The target is a CENP-V/GFA domain-containing protein from Gammaproteobacteria.

Target sequence: MVTGSCICNTIEFEVAGDDFEVVQCHCSKCRRITGSTADAMIVVPRNTLTWIKGLESISTYKSENGGGRSFCGNCGGPLPNEDGDVYWVPAGILNGDYKATVKAHIYVGSKLPWEEIGGSAPQYEENVT

Starting nanobody, numbered sequentially rather than by an antibody scheme: QVQLVETGGGSVQAGDSLTLSCAASERGIFFLSEGWYRQVPGKEREPVAALESMWGDTNYADSVEGRFTISRDNAKNTMYLRMSSLKPEDTAVYYCAARSISVDTDDSYYWGQGTQVTVSS

A model of the two together, with the target as the first chain:
């Protein structure tokens, strides 16, 4: 059981498990929505994530094509985003001791030119192939 | 085990429309990417359309852009390829494919069995 929250603590959640896989996406939309070099995401089944408090304060952006992200309406911090049968969980907001492995980097053809991607995870120019 | 099943193939006349469906056998599996490929006998399988799950972005082969539309209905766990203004050159076996990343095991890449589309002039 792993917990997470936005920086202002208005919204808290927990996820079942203690060993997760991370996908890092370097596409321009993921860079813009995070304000960072990539979006580091964990995908979990919807039924493994439980909101502890503040669910009513979540704000969601939906793109024209249906993708999106969720944020705290108070502080703007990123939060798990419900997408069908799963949640996209921002990897950086999980608390405590848990194991995570970077499984893939995708859209590295769109990465910032000054970023050096570390580690040994597979890198894909676009999606995984 | 996840299985992909295509439906909707058949024979039509040039200029007609046809919609292919691709359903996954299991719920709760997240596909990072999904797409349609086609194969003409004696040629290699070629990509037709792709859908990225994160932002819903689509990509099409030049030969079908503007005529084909890929989409997904998450409630039905089904991906579609709507093909309009069909040409004899679109005759092929169409395959759906998907790639997932699972917390349990290695990455998985799945193919359907194929459905024939035949377009008569």

Every structure and outcome here reflects a computer's prediction of the interface, not a laboratory measurement.

Q: Is mutating the binder's aspartate 57 to glycine, serine 102 to arginine, valine 103 to isoleucine and aspartate 106 to asparagine harmful or helpful to the complex?

A: Neither; the prediction is roughly neutral, so the starting design remains the incumbent. Gly57 gives up a salt bridge to target Lys29, while the other mutated positions hardly engage the target before or after. New contacts elsewhere may compensate.

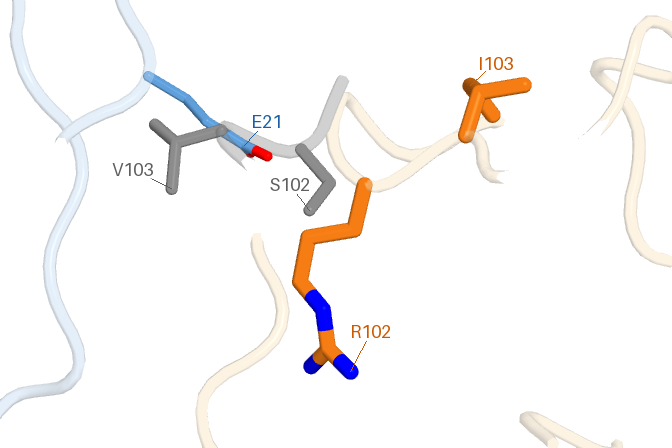
Valine 103 to isoleucine and serine 102 to arginine near target Glu21, with the old binder overlaid on the new pose; old side chains are gray, new ones orange and target residues blue. Dashes in these pictures mark polar contacts in a single prediction; the description keeps to bonds found in a majority of the models.

Q: Up, down or flat: how do leucine 32 to serine, arginine 99 to lysine and isoleucine 101 to glutamate affect predicted binding?

A: Sharply down, and the incumbent stays. The variant cannot be placed reliably. Leu32 had rested against target Trp88 and Val128, and Ile101 against Val23 and Lys103, so polar replacements plausibly remove needed hydrophobic contact.

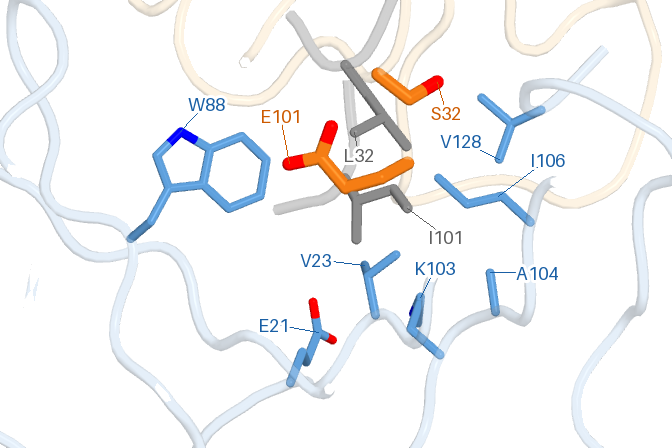
Isoleucine 101 to glutamate and leucine 32 to serine, overlaid on the earlier pose, near target Val23, Trp88, Lys103 and Val128.

Q: Do asparagine 59 to arginine and arginine 99 to isoleucine improve recognition of the target?

A: No; predicted recognition is about the same, and neither is kept. Arg59 gains a salt bridge to target Glu126. Ile99 trades a hydrogen bond to the backbone of target Thr129 for contact with Tyr124, retaining Val128. Binder Arg27 loses its salt bridge to target Asp85, so gains and losses may cancel.

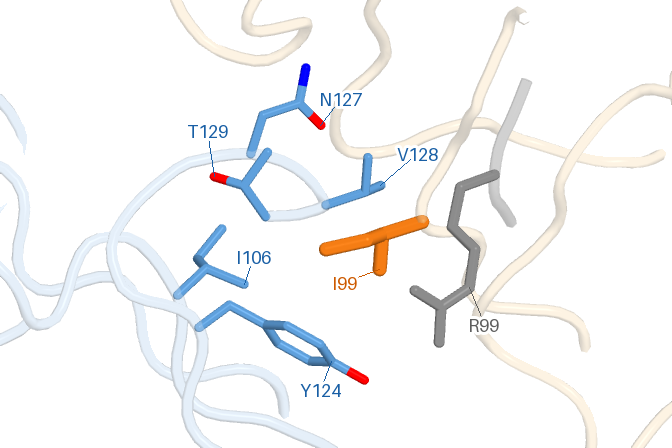
Arginine 99 to isoleucine beside target Tyr124, Val128 and Thr129.

Q: I only have budget for variants predicted to bind better. Does glycine 28 to tryptophan with tryptophan 55 to tyrosine qualify?

A: It doesn't; predicted binding goes down, and the incumbent stands. No dependable pose emerges. In CDR2, Trp55 had nestled among target Lys29, Cys30, Ile33, Tyr61, Gly67, Gly68 and Arg69, a site tyrosine may fill less well. Bulk at 28 could also disturb the backbone hydrogen bond to target Asp85.

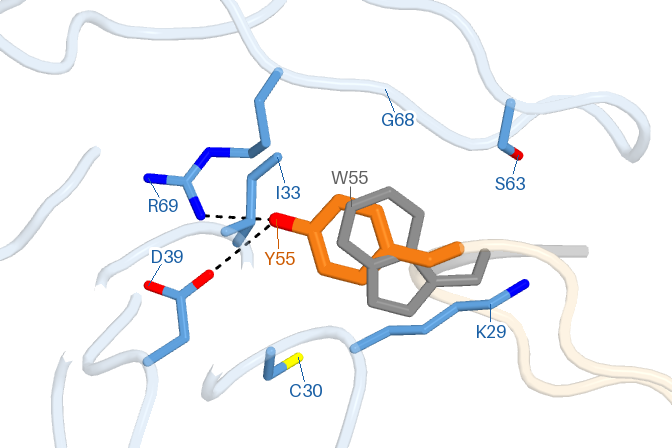
Tryptophan 55 to tyrosine among target Lys29, Cys30, Ile33 and Arg69.

Q: What happens to binding when the binder carries phenylalanine 30 to tyrosine, glutamate 52 to aspartate and arginine 99 to leucine?

A: Predicted binding stays level, leaving the incumbent in place. Tyr30 keeps the contacts with target Val43, Val86 and Trp88 and adds hydrogen bonds to Asp83 and Trp88. The shorter Asp52, however, loses hydrogen bonds to target Tyr107 and Asn127, perhaps offsetting that gain. Leu99 meets target Tyr124 instead of Val128 and Thr129.

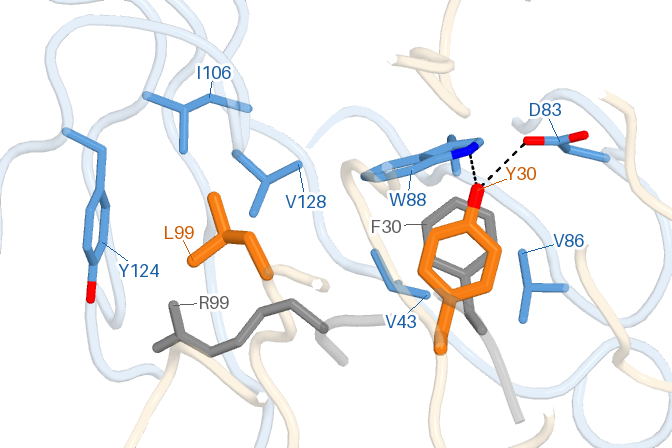
Phenylalanine 30 to tyrosine and arginine 99 to leucine, with target Asp83, Val86, Trp88 and Tyr124.

Q: Are serine 33 to leucine and arginine 99 to lysine harmful or helpful to the complex?

A: Neither; they are modelled as roughly neutral and are not kept. Leu33 retains contact with target Asn127 and reaches Thr129. Lys99 stays against target Val128 but loses the hydrogen bond to Thr129, which again looks dispensable.

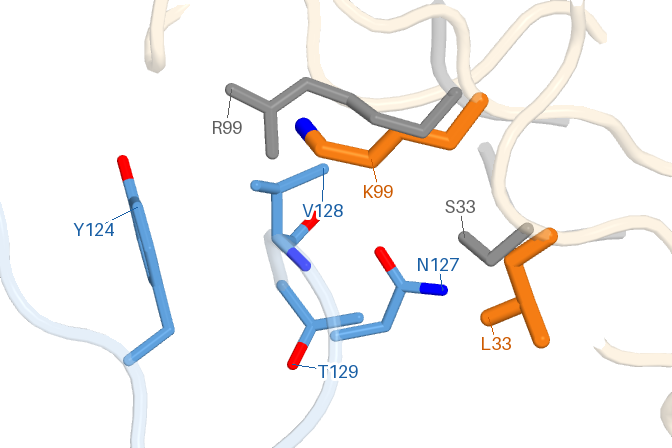
Arginine 99 to lysine and serine 33 to leucine beside target Asn127, Val128 and Thr129.

Q: Up, down or flat: how do leucine 32 to isoleucine, serine 33 to asparagine, arginine 99 to leucine and tyrosine 109 to leucine affect predicted binding?

A: Up, and this variant becomes the incumbent. Ile32 keeps target Trp88 and swaps Val128 for Val23. Asn33 adds a hydrogen bond to the backbone of target Asn127. In CDR3, Leu99 and Leu109 both lie against target Tyr124 and Val128, where Tyr109 had no lasting contact. Together they seem to grip the target's C-terminal tail better, though no single mutation can be credited.

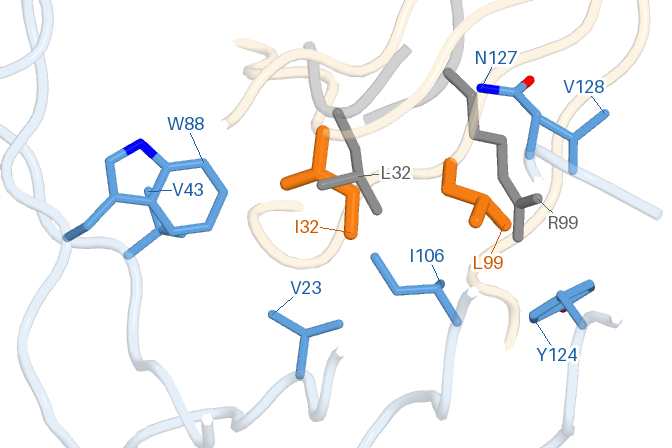
Leucine 32 to isoleucine and arginine 99 to leucine, with target Val23, Trp88, Tyr124 and Val128.

Q: Do phenylalanine 30 to tyrosine and serine 108 to phenylalanine improve recognition of the target?

A: Yes, predicted recognition improves, and both join the incumbent. Ser108 had touched target Lys103 and hydrogen-bonded to Tyr124; Phe108 fills a largely nonpolar site formed by Val23, Lys103, Ala104, Ile106 and Tyr124. Tyr30 retains only target Val86 among its neighbors, so Phe108 is the likelier contributor, although it is not tested alone.

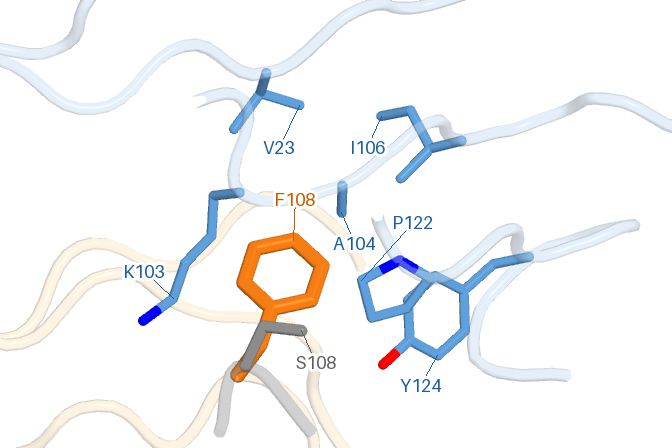
Serine 108 to phenylalanine among target Val23, Lys103, Ala104, Ile106 and Tyr124.

Q: I can only afford variants predicted to bind better. Does glutamate 34 to valine with leucine 109 to aspartate qualify?

A: It doesn't; predicted binding falls, and both are dropped. Val34 preserves the backbone hydrogen bond to target Asn127. Asp109 gains a hydrogen bond to target Tyr124 but loses Val128, and a charge probably suits this hydrophobic spot poorly. Binder Asn33 and Tyr37 also lose hydrogen bonds to target Asn127.

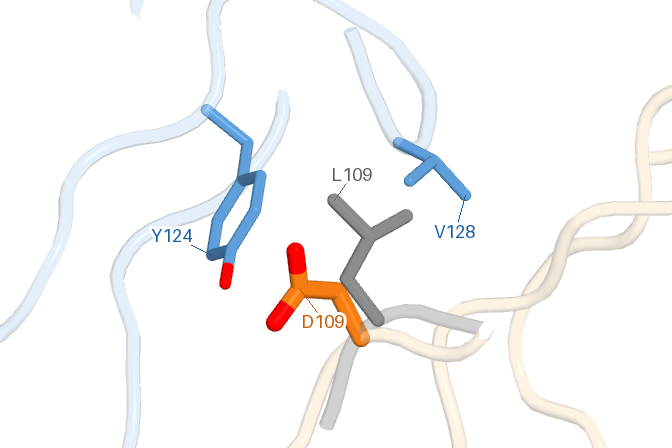
Leucine 109 to aspartate beside target Tyr124 and Val128.

Q: What happens to binding with phenylalanine 108 to tryptophan and leucine 109 to tyrosine?

A: Predicted binding deteriorates greatly, so the incumbent holds. Tyr109 keeps leucine's partners, but Trp108 touches only target Lys103 and Pro122, abandoning Val23, Ala104, Ile106 and Tyr124. The larger ring seems not to fit. The hydrogen bonds from binder Asn33 and Tyr37 to target Asn127 vanish here too.

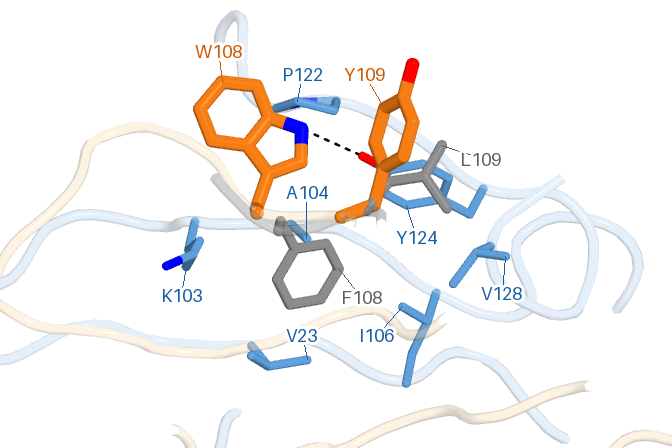
Phenylalanine 108 to tryptophan and leucine 109 to tyrosine, with target Lys103, Pro122, Tyr124 and Val128.

Q: Are asparagine 33 to glycine and methionine 54 to phenylalanine harmful or helpful to the complex?

A: Harmful, by prediction, and neither is kept. Phe54 retains methionine's contacts with target Cys25, Met41 and Trp88 and adds Ile106. Gly33 forfeits asparagine's hydrogen bonds to target Tyr107 and Asn127 and only brushes the tail, making it the more obvious suspect.

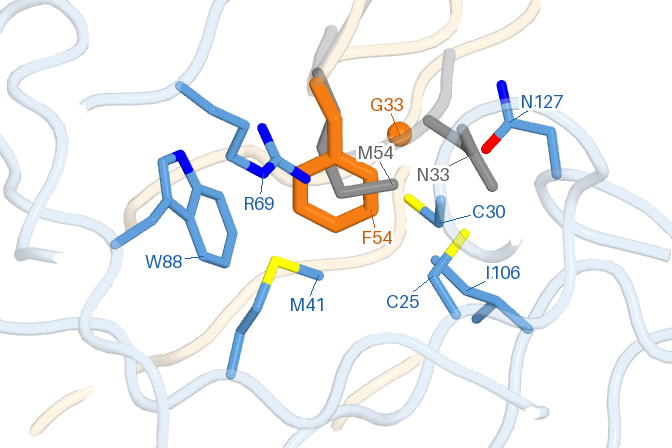
Methionine 54 to phenylalanine and asparagine 33 to glycine, with target Cys25, Met41, Trp88 and Asn127.

Q: Up, down or flat: how do glutamate 52 to valine, methionine 54 to tyrosine, tryptophan 55 to glutamine and aspartate 107 to tyrosine affect predicted binding?

A: Far down, and the incumbent is unchanged. No trustworthy pose is found. The mutations remake the CDR2 side chains that met target Tyr107, the Cys25, Met41 and Trp88 patch, and the tryptophan site. Losing Trp55 is a plausible cause, as in the earlier variant lacking it, but blame cannot be apportioned.

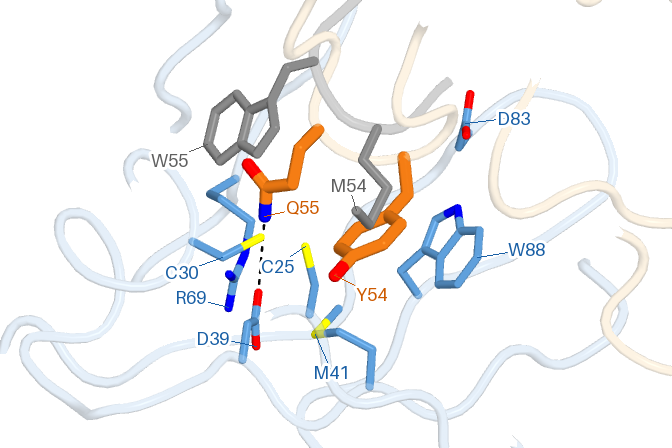
Tryptophan 55 to glutamine and methionine 54 to tyrosine near target Cys25, Cys30, Met41, Arg69 and Trp88.

Q: Do glutamate 34 to methionine, serine 100 to alanine and threonine 105 to serine improve recognition of the target?

A: Yes, predicted recognition improves, giving a new incumbent. Their own contacts do not explain it: Met34 keeps the backbone hydrogen bond to target Asn127, position 100 still has no stable partner, and 105 still skims Lys103. The effect may be indirect, as binder Tyr30, Met54 and Ile101 newly reach target Pro45, Cys30 and Glu21, respectively.

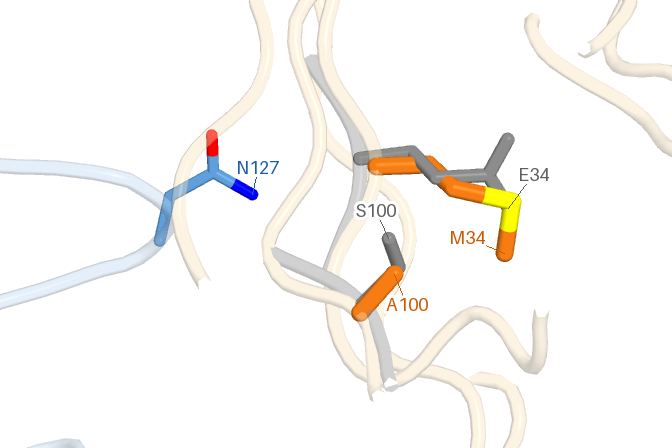
Glutamate 34 to methionine and serine 100 to alanine, with target Asn127.

Q: My budget covers only predicted improvements. Does glycine 35 to leucine with phenylalanine 108 to leucine qualify?

A: It doesn't; predicted binding drops steeply, and the incumbent stays. Leu108 keeps target Lys103 and Ala104 but loses Val23, Ile106 and Tyr124, apparently underfilling the site. Leu35 presses against target Asn127 and Val128, where glycine left room, and may crowd the tail: binder Asn33 and Met34 both lose their hydrogen bonds to Asn127.

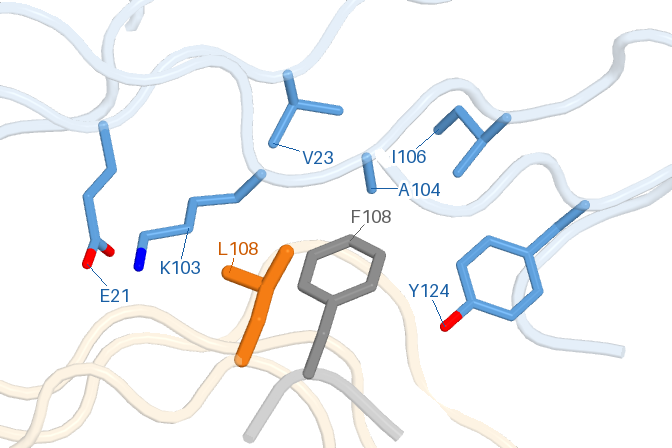
Phenylalanine 108 to leucine among target Val23, Lys103, Ala104, Ile106 and Tyr124.

Q: What happens to binding with asparagine 33 to glycine, glutamate 52 to aspartate and valine 103 to alanine?

A: Predicted binding deteriorates, and none is kept. Gly33 again loses contact with target Tyr107 and the hydrogen bond to Asn127, while Asp52 only grazes Tyr107, which glutamate had leaned against. Binder position 103 is uninvolved either way. Both Gly33 variants fare worse, suggesting this position needs a side chain.

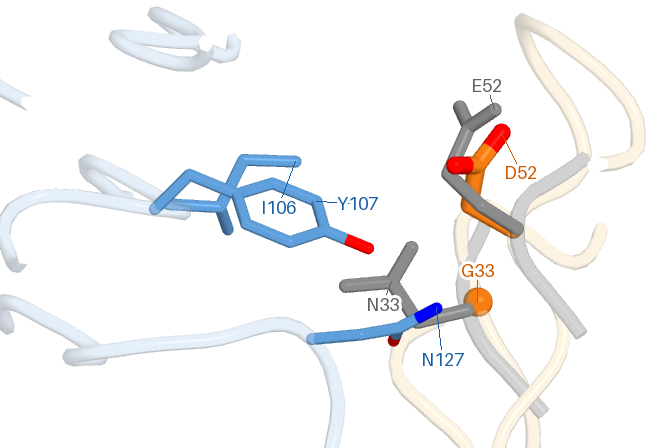
Asparagine 33 to glycine and glutamate 52 to aspartate beside target Tyr107 and Asn127.

Q: Are tyrosine 30 to histidine, isoleucine 101 to valine and phenylalanine 108 to valine harmful or helpful to the complex?

A: Harmful, as modelled, so the incumbent remains. His30 exchanges target Val43 and Pro45 for Trp88. Val101 meets target Val43 instead of Glu21, Val23 and Lys103, and Val108 loses Val23 and Ile106. The smaller side chains probably cover this hydrophobic surface less well.

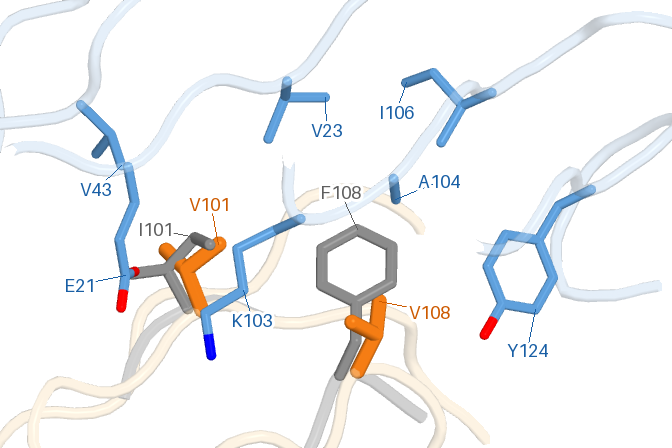
Phenylalanine 108 to valine and isoleucine 101 to valine, with target Val23, Val43, Lys103 and Ile106.

The best design is the incumbent that gained Met34, Ala100 and Ser105, having already acquired Tyr30, Ile32, Asn33, Leu99, Phe108 and Leu109. It is predicted to bind far better than the start, with a confidently modelled interface.

Final sequence: QVQLVETGGGSVQAGDSLTLSCAASERGIYFINMGWYRQVPGKEREPVAALESMWGDTNYADSVEGRFTISRDNAKNTMYLRMSSLKPEDTAVYYCAALAISVDSDDFLYWGQGTQVTVSS

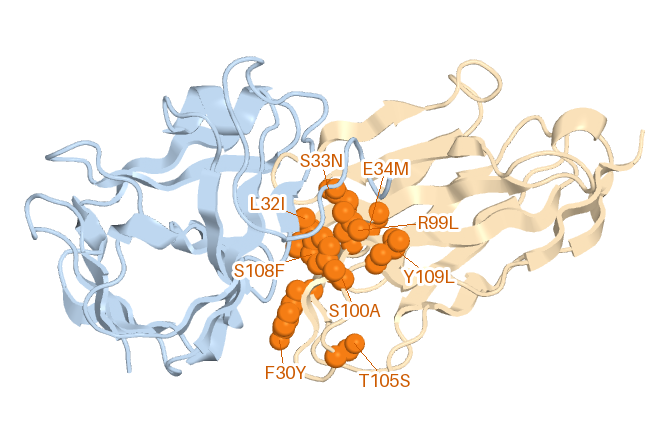
The final complex, with the target pale blue, the binder pale orange and side chains that differ from the start as orange spheres.

For this target, the predictions favor well-fitted hydrophobic side chains: tryptophan at binder position 55 for the site around target Cys30, Tyr61 and Arg69, and phenylalanine at 108 for the one between Val23, Ile106 and Tyr124. They also favor an aromatic at 30 near target Val86, aliphatic residues at 32 and 101 against Trp88 and Val23, and methionine at 54 by Cys25 and Met41. The target's tail appears best held by leucines at 99 and 109, with hydrogen bonds to Asn127 from binder Asn33, Tyr37 and the backbone of 34.

Judging from variants that all combine mutations, the predictions argue against replacing Trp55, resizing Phe108, serine at 32, charge at 101 or 109, glycine at 33 and bulk at 35. Added salt bridges or hydrogen bonds do not by themselves ensure better predicted binding.